# Designing a minibinder against a SipL SPOCS domain

The target was a SipL SPOCS domain-containing protein from Pseudobacteroides.

Target sequence: MNSEIVLTSILLGSQDNIKSRKVLKGSFVLEEGQMDIYEIRKINAAICDVNDYEDEGTYYASGKVKVTMDYLVEKDCDNVESITYYLPFFLNREDKLEELQLERLSINVLFPRSLEIEAYVISCSCK

Starting binder sequence: MEKYTIEFNNAPVIYEDGRKQPAEFREAEATRDSRGRQRIHILFDTKIRIGDELDADFLLKSL

The predicted pose of the binder on its target:
């Protein structure tokens, strides 16, 4: 269920919010010492390392979406492995960043050693 | 095709002052096909201010 990603900036006469959306995608292959993915059983998602600053009227923000997954290595096995991947983001806007949202997280296991992670980060500015 | 329930396992929004609140989310869905390809989609309804952190845990349980 992958859909075409469209970046949408809605610049409105709205009084309170200016939103922009950044789509982050990563394709990952497990390293040789890591066990094959049979089944993901737990997901941790975080927004971390967020920094913002202003330079000559433009506001910048950077950060990372951190995704940690615990997975079973075999059917009917209690052996669990854990992997972590980062999706960095960098945004610029005409108004100060006020809020962030991890709007959507998608994880697709394509092969036992290959997966795709997609994340939508929305930034909001108030007047 | 296998379907999953996704349980939210108390993942806080951590404010700059150290206060914590549970994250909110709208929707979560996961499936696994006969070839073992697993697809997981989570829609979040939680916003954080700059300086706050989001740290959310989800447990997948097969139906």

All structures and outcomes here were computed, and none was measured experimentally.

## Round 1

The binder received arginine in place of Ile48, phenylalanine in place of Leu54 and leucine in place of Asp55, and was predicted to bind worse. Arg48 formed a salt bridge with the target's Glu99 but gave up packing on Ile47 and Leu100, and backbone pairing with the latter. Phe54 kept leucine's contacts, while Leu55 lost a hydrogen bond to the target's Asn44. Either loss could have mattered, and the starting sequence remained the working design.

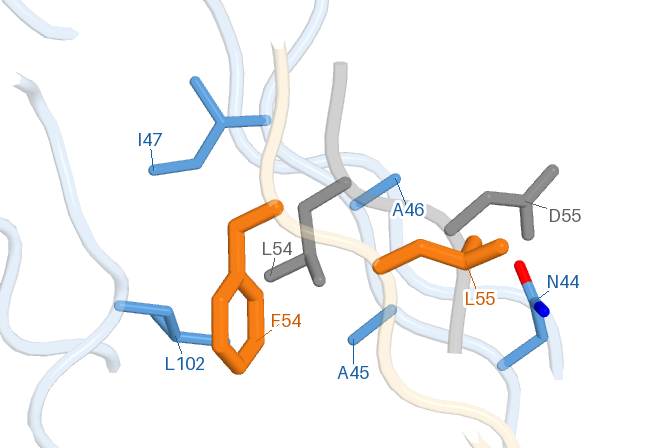
Phenylalanine in place of Leu54 and leucine in place of Asp55 near target residues Asn44 to Ile47 and Leu102, with old side chains gray, new ones orange and the target blue. Dashes in these pictures mark polar contacts in a single prediction; the text counts only contacts that most of the models share.

## Round 2

With isoleucine in place of Asp45, the binder was far less likely to bind, by the model. This loop aspartate had only grazed the target's Gln101, yet the variant could not be placed reliably. The contacts did not explain the loss, and Asp45 stayed.

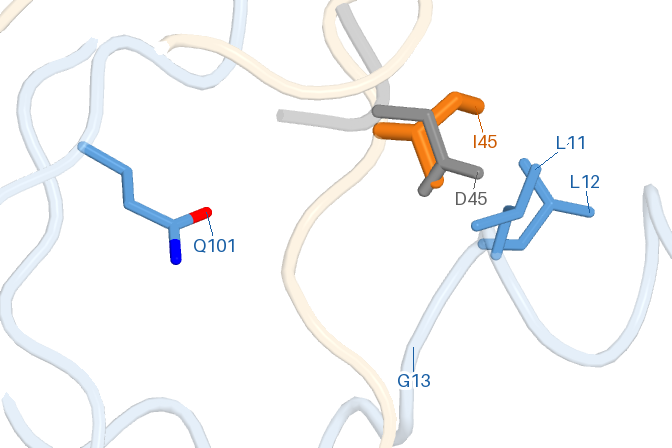
Isoleucine in place of Asp45, with the target's Leu11, Leu12, Gly13 and Gln101.

## Round 3

Tyrosine in place of Lys47, isoleucine in place of Ala56 and tyrosine in place of Phe58 together ranked lower. Tyr47 removed a positive charge near the target's Lys19 but no longer rested on Glu99. The binder shifted, moving the backbone pairing of position 56 from the target's Ala45 to Ile43, and that of position 58 from Ile43 to Arg41. Binder Tyr4 also lost its hydrogen bond to the target's Glu39. No single replacement could be blamed, and none was kept.

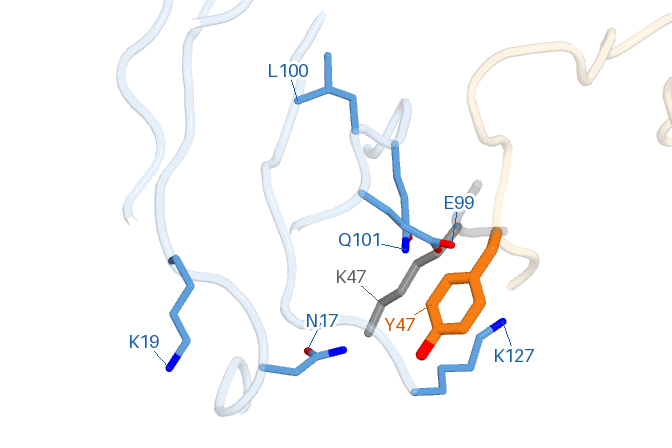
Tyrosine in place of Lys47, with target residues including Lys19, Glu99 and Gln101.

## Round 4

Lysine in place of Phe58 gave what was expected to be a much weaker binder. Phenylalanine had paired its backbone with the target's Ile43, whereas lysine found no lasting partner and the binder moved. A positive charge may have been ill suited to a target strand carrying Arg41 and Lys42. Phe58 was retained.

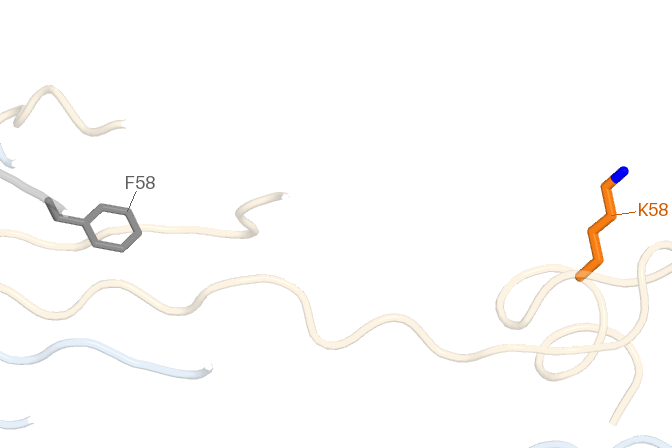
Lysine in place of Phe58, with the old binder laid onto the new pose and no target residue close enough to draw.

## Round 5

Glycine in place of Asp57 left predicted binding about the same. Aspartate had lain against the target's Lys42 and hydrogen-bonded to Asn44, while glycine only brushed the surface. Those side-chain contacts therefore seemed dispensable, but the working design did not change.

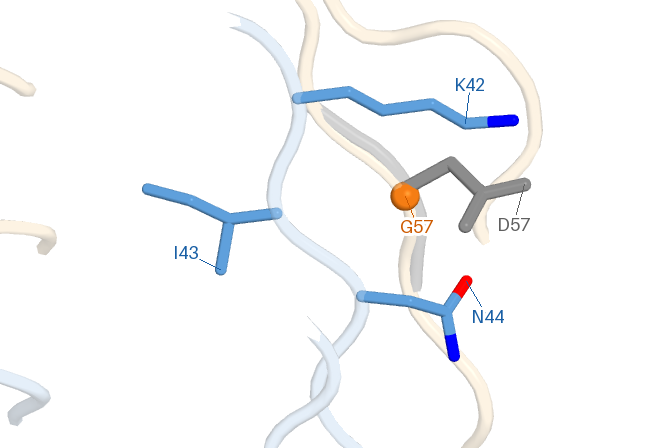
Glycine in place of Asp57, beside the target's Lys42, Ile43 and Asn44.

## Round 6

Aspartate in place of Arg49 was computed to be strongly unfavorable. The loop arginine had made only glancing contact with the target's Glu98 and Glu99, and the variant had no dependable bound position. Charge acts beyond touching distance, so turning attraction to these glutamates into repulsion was a plausible cause. Arg49 stayed.

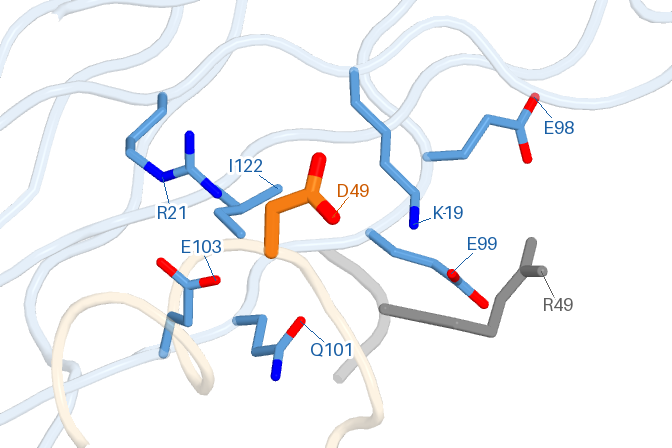
Aspartate in place of Arg49, laid onto the earlier design's pose, with target residues including Glu98 and Glu99.

## Round 7

With isoleucine in place of Leu54, the binder was predicted to bind better. Leucine had paired with the target's Ile47 and packed on Ile47 and Leu102. Isoleucine sat two residues along, pairing with and packing on Ala45, and its backbone also hydrogen-bonded to Asn44. In the shifted pose, binder Glu27 and His41 engaged the target's Arg104, while Tyr4 left the target's Glu39.

Isoleucine branches close to the backbone and favors strand geometry, which may have helped this alignment. The lower-ranked variant of round 3 had slid similarly, so sliding alone was probably not enough. This became the working design.

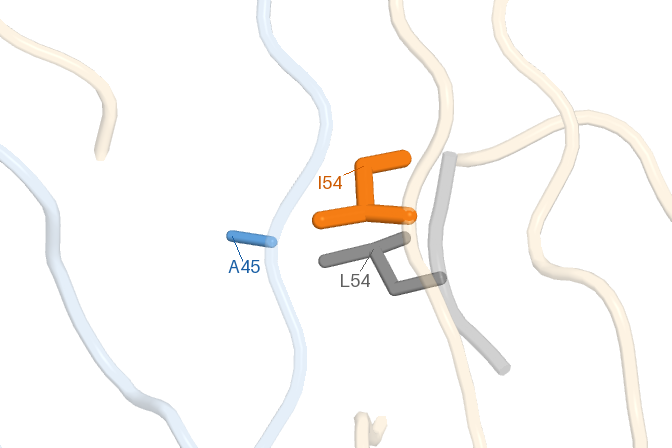
Isoleucine in place of Leu54 beside the target's Ala45, with the old binder laid onto the new pose.

## Round 8

Proline in place of Gln38, leucine in place of Ile42 and glutamate in place of Leu43 yielded what was expected to be a stronger binder. Pro38 lost glutamine's hydrogen bonds to the backbone of the target's Tyr38 and Ile40 but kept its packing and pairing with Val109. Leu42 preserved the pairing with the target's Leu105.

Glu43 formed a salt bridge with the target's Arg104 as binder Glu27 lost its own, though it also lay near the target's negative Glu103. The new bridge may have helped, but no replacement was tested alone. All three entered the working design.

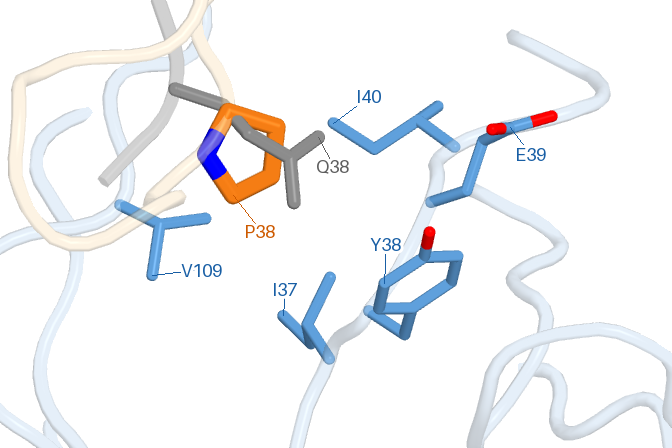
Proline in place of Gln38, with the target's Ile37 to Ile40 and Val109.

## Round 9

Isoleucine in place of Asp45, now in the updated design, ranked far lower. Neither residue held a consistent contact with the target, yet the pose moved and binder Arg37 came away from the target's Val109 and Phe111. Together with round 2, this suggested an indirect role for aspartate, perhaps in shaping the loop. It was retained.

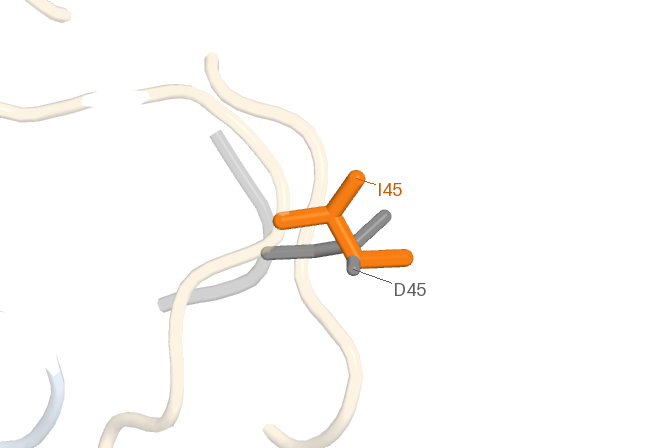
Isoleucine in place of Asp45, with no target residue close enough to draw.

## Round 10

Methionine in place of Arg37 made no real difference to predicted binding. Like arginine, it lay against the target's Val109, Leu110 and Phe111, and it also reached Pro112. This nonpolar patch apparently accepted a long side chain with or without charge. The working design kept arginine.

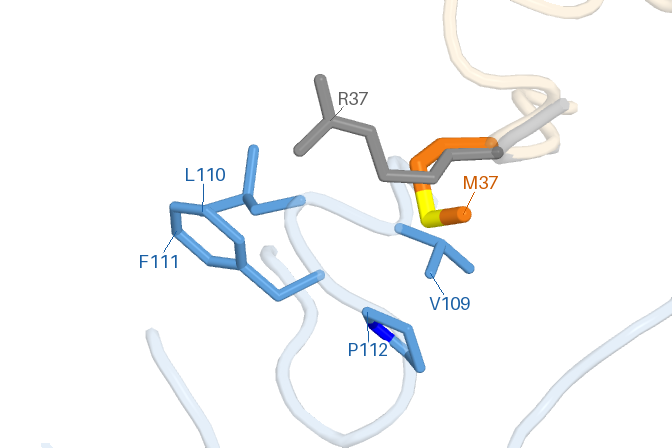
Methionine in place of Arg37, against the target's Val109, Leu110, Phe111 and Pro112.

## Round 11

Alanine in place of Arg32, arginine in place of Asp52 and tyrosine in place of Phe58 made the binder much less likely to bind, by the model. Arg32 had held the target's Tyr38 and formed a salt bridge with Glu39, which alanine cannot do. Asp52 had scarcely met the target, while Phe58 had covered its Ile40 to Ile43. With no trustworthy pose for the variant, the effects could not be separated, and all three were dropped.

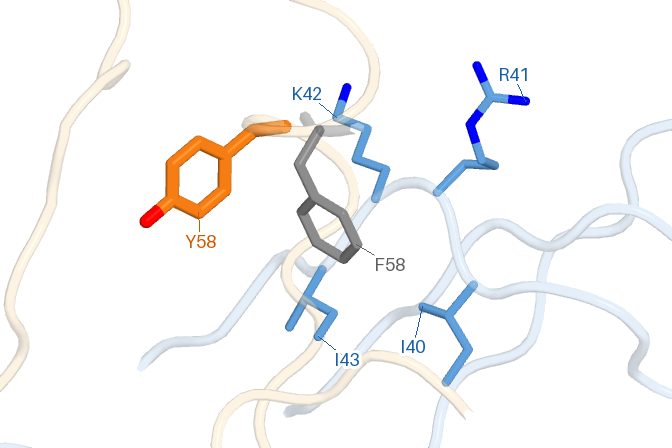
Tyrosine in place of Phe58, laid onto the earlier design's pose, with the target's Ile40 to Ile43.

## Round 12

With lysine in place of Arg39, the binder ranked about level. Both long, positive side chains rested on the target's Asn108, so arginine's particular head group seemed unnecessary there. The working design was left as it was.

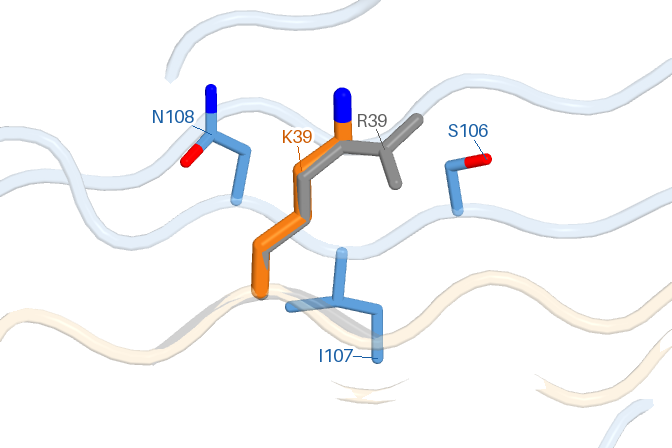
Lysine in place of Arg39, beside the target's Ser106, Ile107 and Asn108.

## Round 13

The combination of aspartate in place of Glu43, methionine in place of Ile54 and leucine in place of Phe58 was predicted to bind far worse. These positions had respectively engaged the target's Arg104, Ala45 and Ile40 to Ile43. The variant could not be positioned with confidence, so shorter reach, lost branching and a missing ring all remained possible causes. None was carried forward.

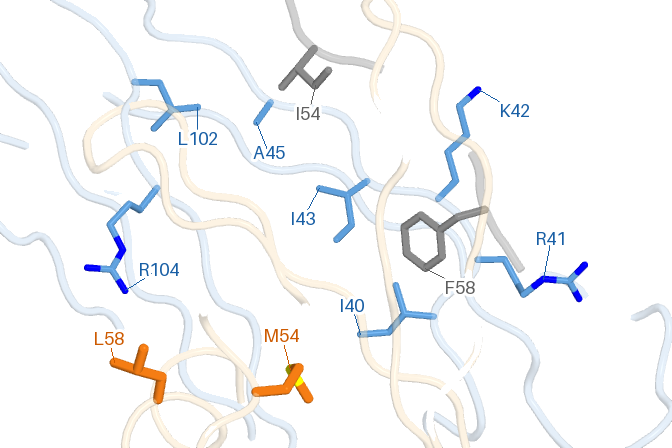
Leucine in place of Phe58 and methionine in place of Ile54, laid onto the earlier design's pose, with target residues including Ile40 to Ile43 and Ala45.

## Round 14

Leucine in place of Ile48, leucine in place of Phe58 and phenylalanine in place of Leu60 were together computed to be unfavorable. Each kept its packing partners on the target: Leu102, Ile40 to Ile43, and Glu39, respectively. However, position 58 lost one hydrogen bond to the target's Arg41, and binder Arg37 and Pro38 left the target's Val109, which binder Ile40 took over. That rearrangement may have been costly, and the set was discarded.

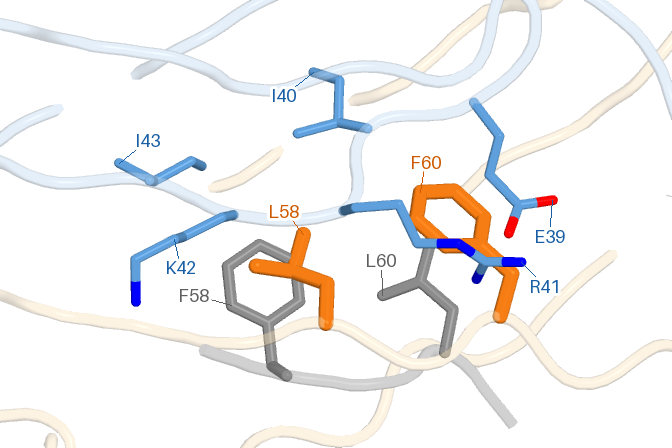
Leucine in place of Phe58 and phenylalanine in place of Leu60, with the target's Glu39 to Ile43.

## Round 15

Isoleucine in place of Ala56, this time alone, ranked lower. Backbone pairing with the target's Ile43 survived, but the larger side chain added no packing, and binder Phe58 lost a hydrogen bond to the target's Arg41. The extra bulk may have disturbed the strand's fit, as it could have in round 3. Alanine stayed.

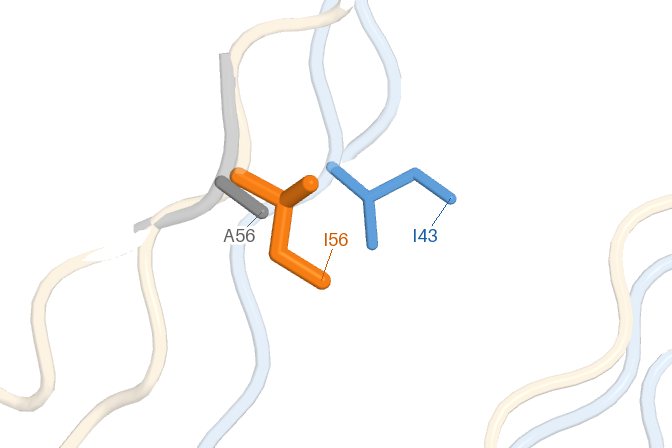
Isoleucine in place of Ala56, beside the target's Ile43.

## Round 16

With glutamate in place of Asp55, the design was expected to be a weaker binder. The salt bridge to the target's Lys42 persisted, but the hydrogen bond to Asn44 gave way to simple packing. Leucine had lost that same bond in round 1, suggesting that aspartate's short, polar side chain suited the spot. Asp55 was kept.

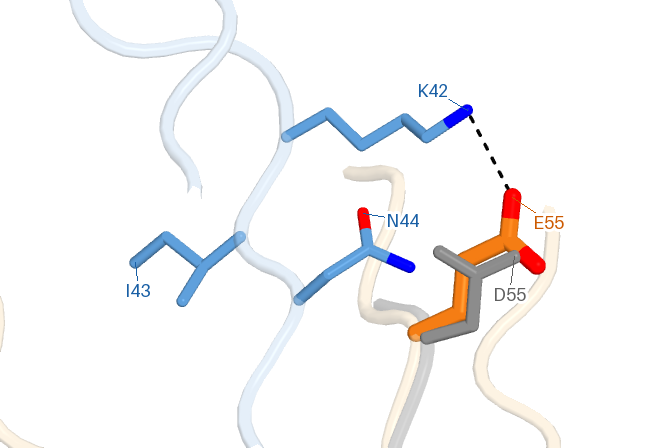
Glutamate in place of Asp55, with the target's Lys42, Ile43 and Asn44.

## What the predictions favored

The best design came from round 8 and carried Pro38, Leu42, Glu43 and Ile54. It was predicted to bind far better than the start, with a confidently modelled interface.

Final binder sequence: MEKYTIEFNNAPVIYEDGRKQPAEFREAEATRDSRGRPRIHLEFDTKIRIGDEIDADFLLKSL

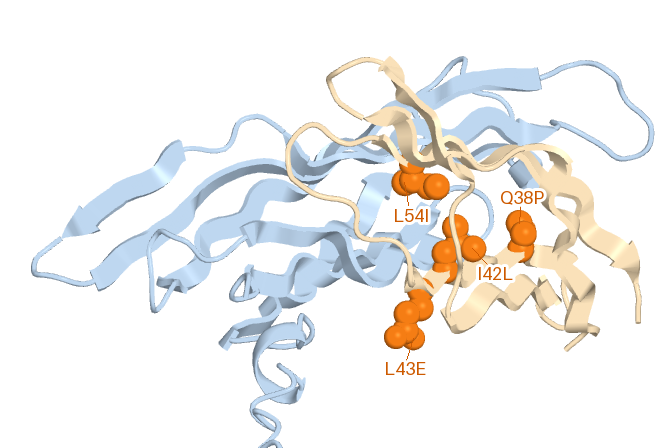
The final complex, with the target pale blue, the binder pale orange and side chains that differ from the start as orange spheres.

The predictions favored a binder that paired backbones with two stretches of the target. Binder positions 38, 40, 42, 44 and 48 ran along the target's Val109 to Leu102, while positions 54, 56 and 58 followed its Ala45 to Arg41. These positions were all nonpolar. Single replacements supported branched isoleucine at 54 and small alanine at 56, and every variant lacking Phe58 ranked lower, though most carried other changes.

Complementary charges accompanied this pairing: binder Arg32, Glu43, Arg49 and Asp55 met the target's Glu39, Arg104, Glu99 and Lys42, respectively. Of these, only positions 49 and 55 were tested alone. Positions 37 and 39 accepted other long side chains, and position 57 tolerated glycine in the starting pose.

The predictions argued against negative charge at 49, lysine at 58, added bulk at 56, a longer acid at 55 and isoleucine at 45, where aspartate was favored despite making almost no contact with the target.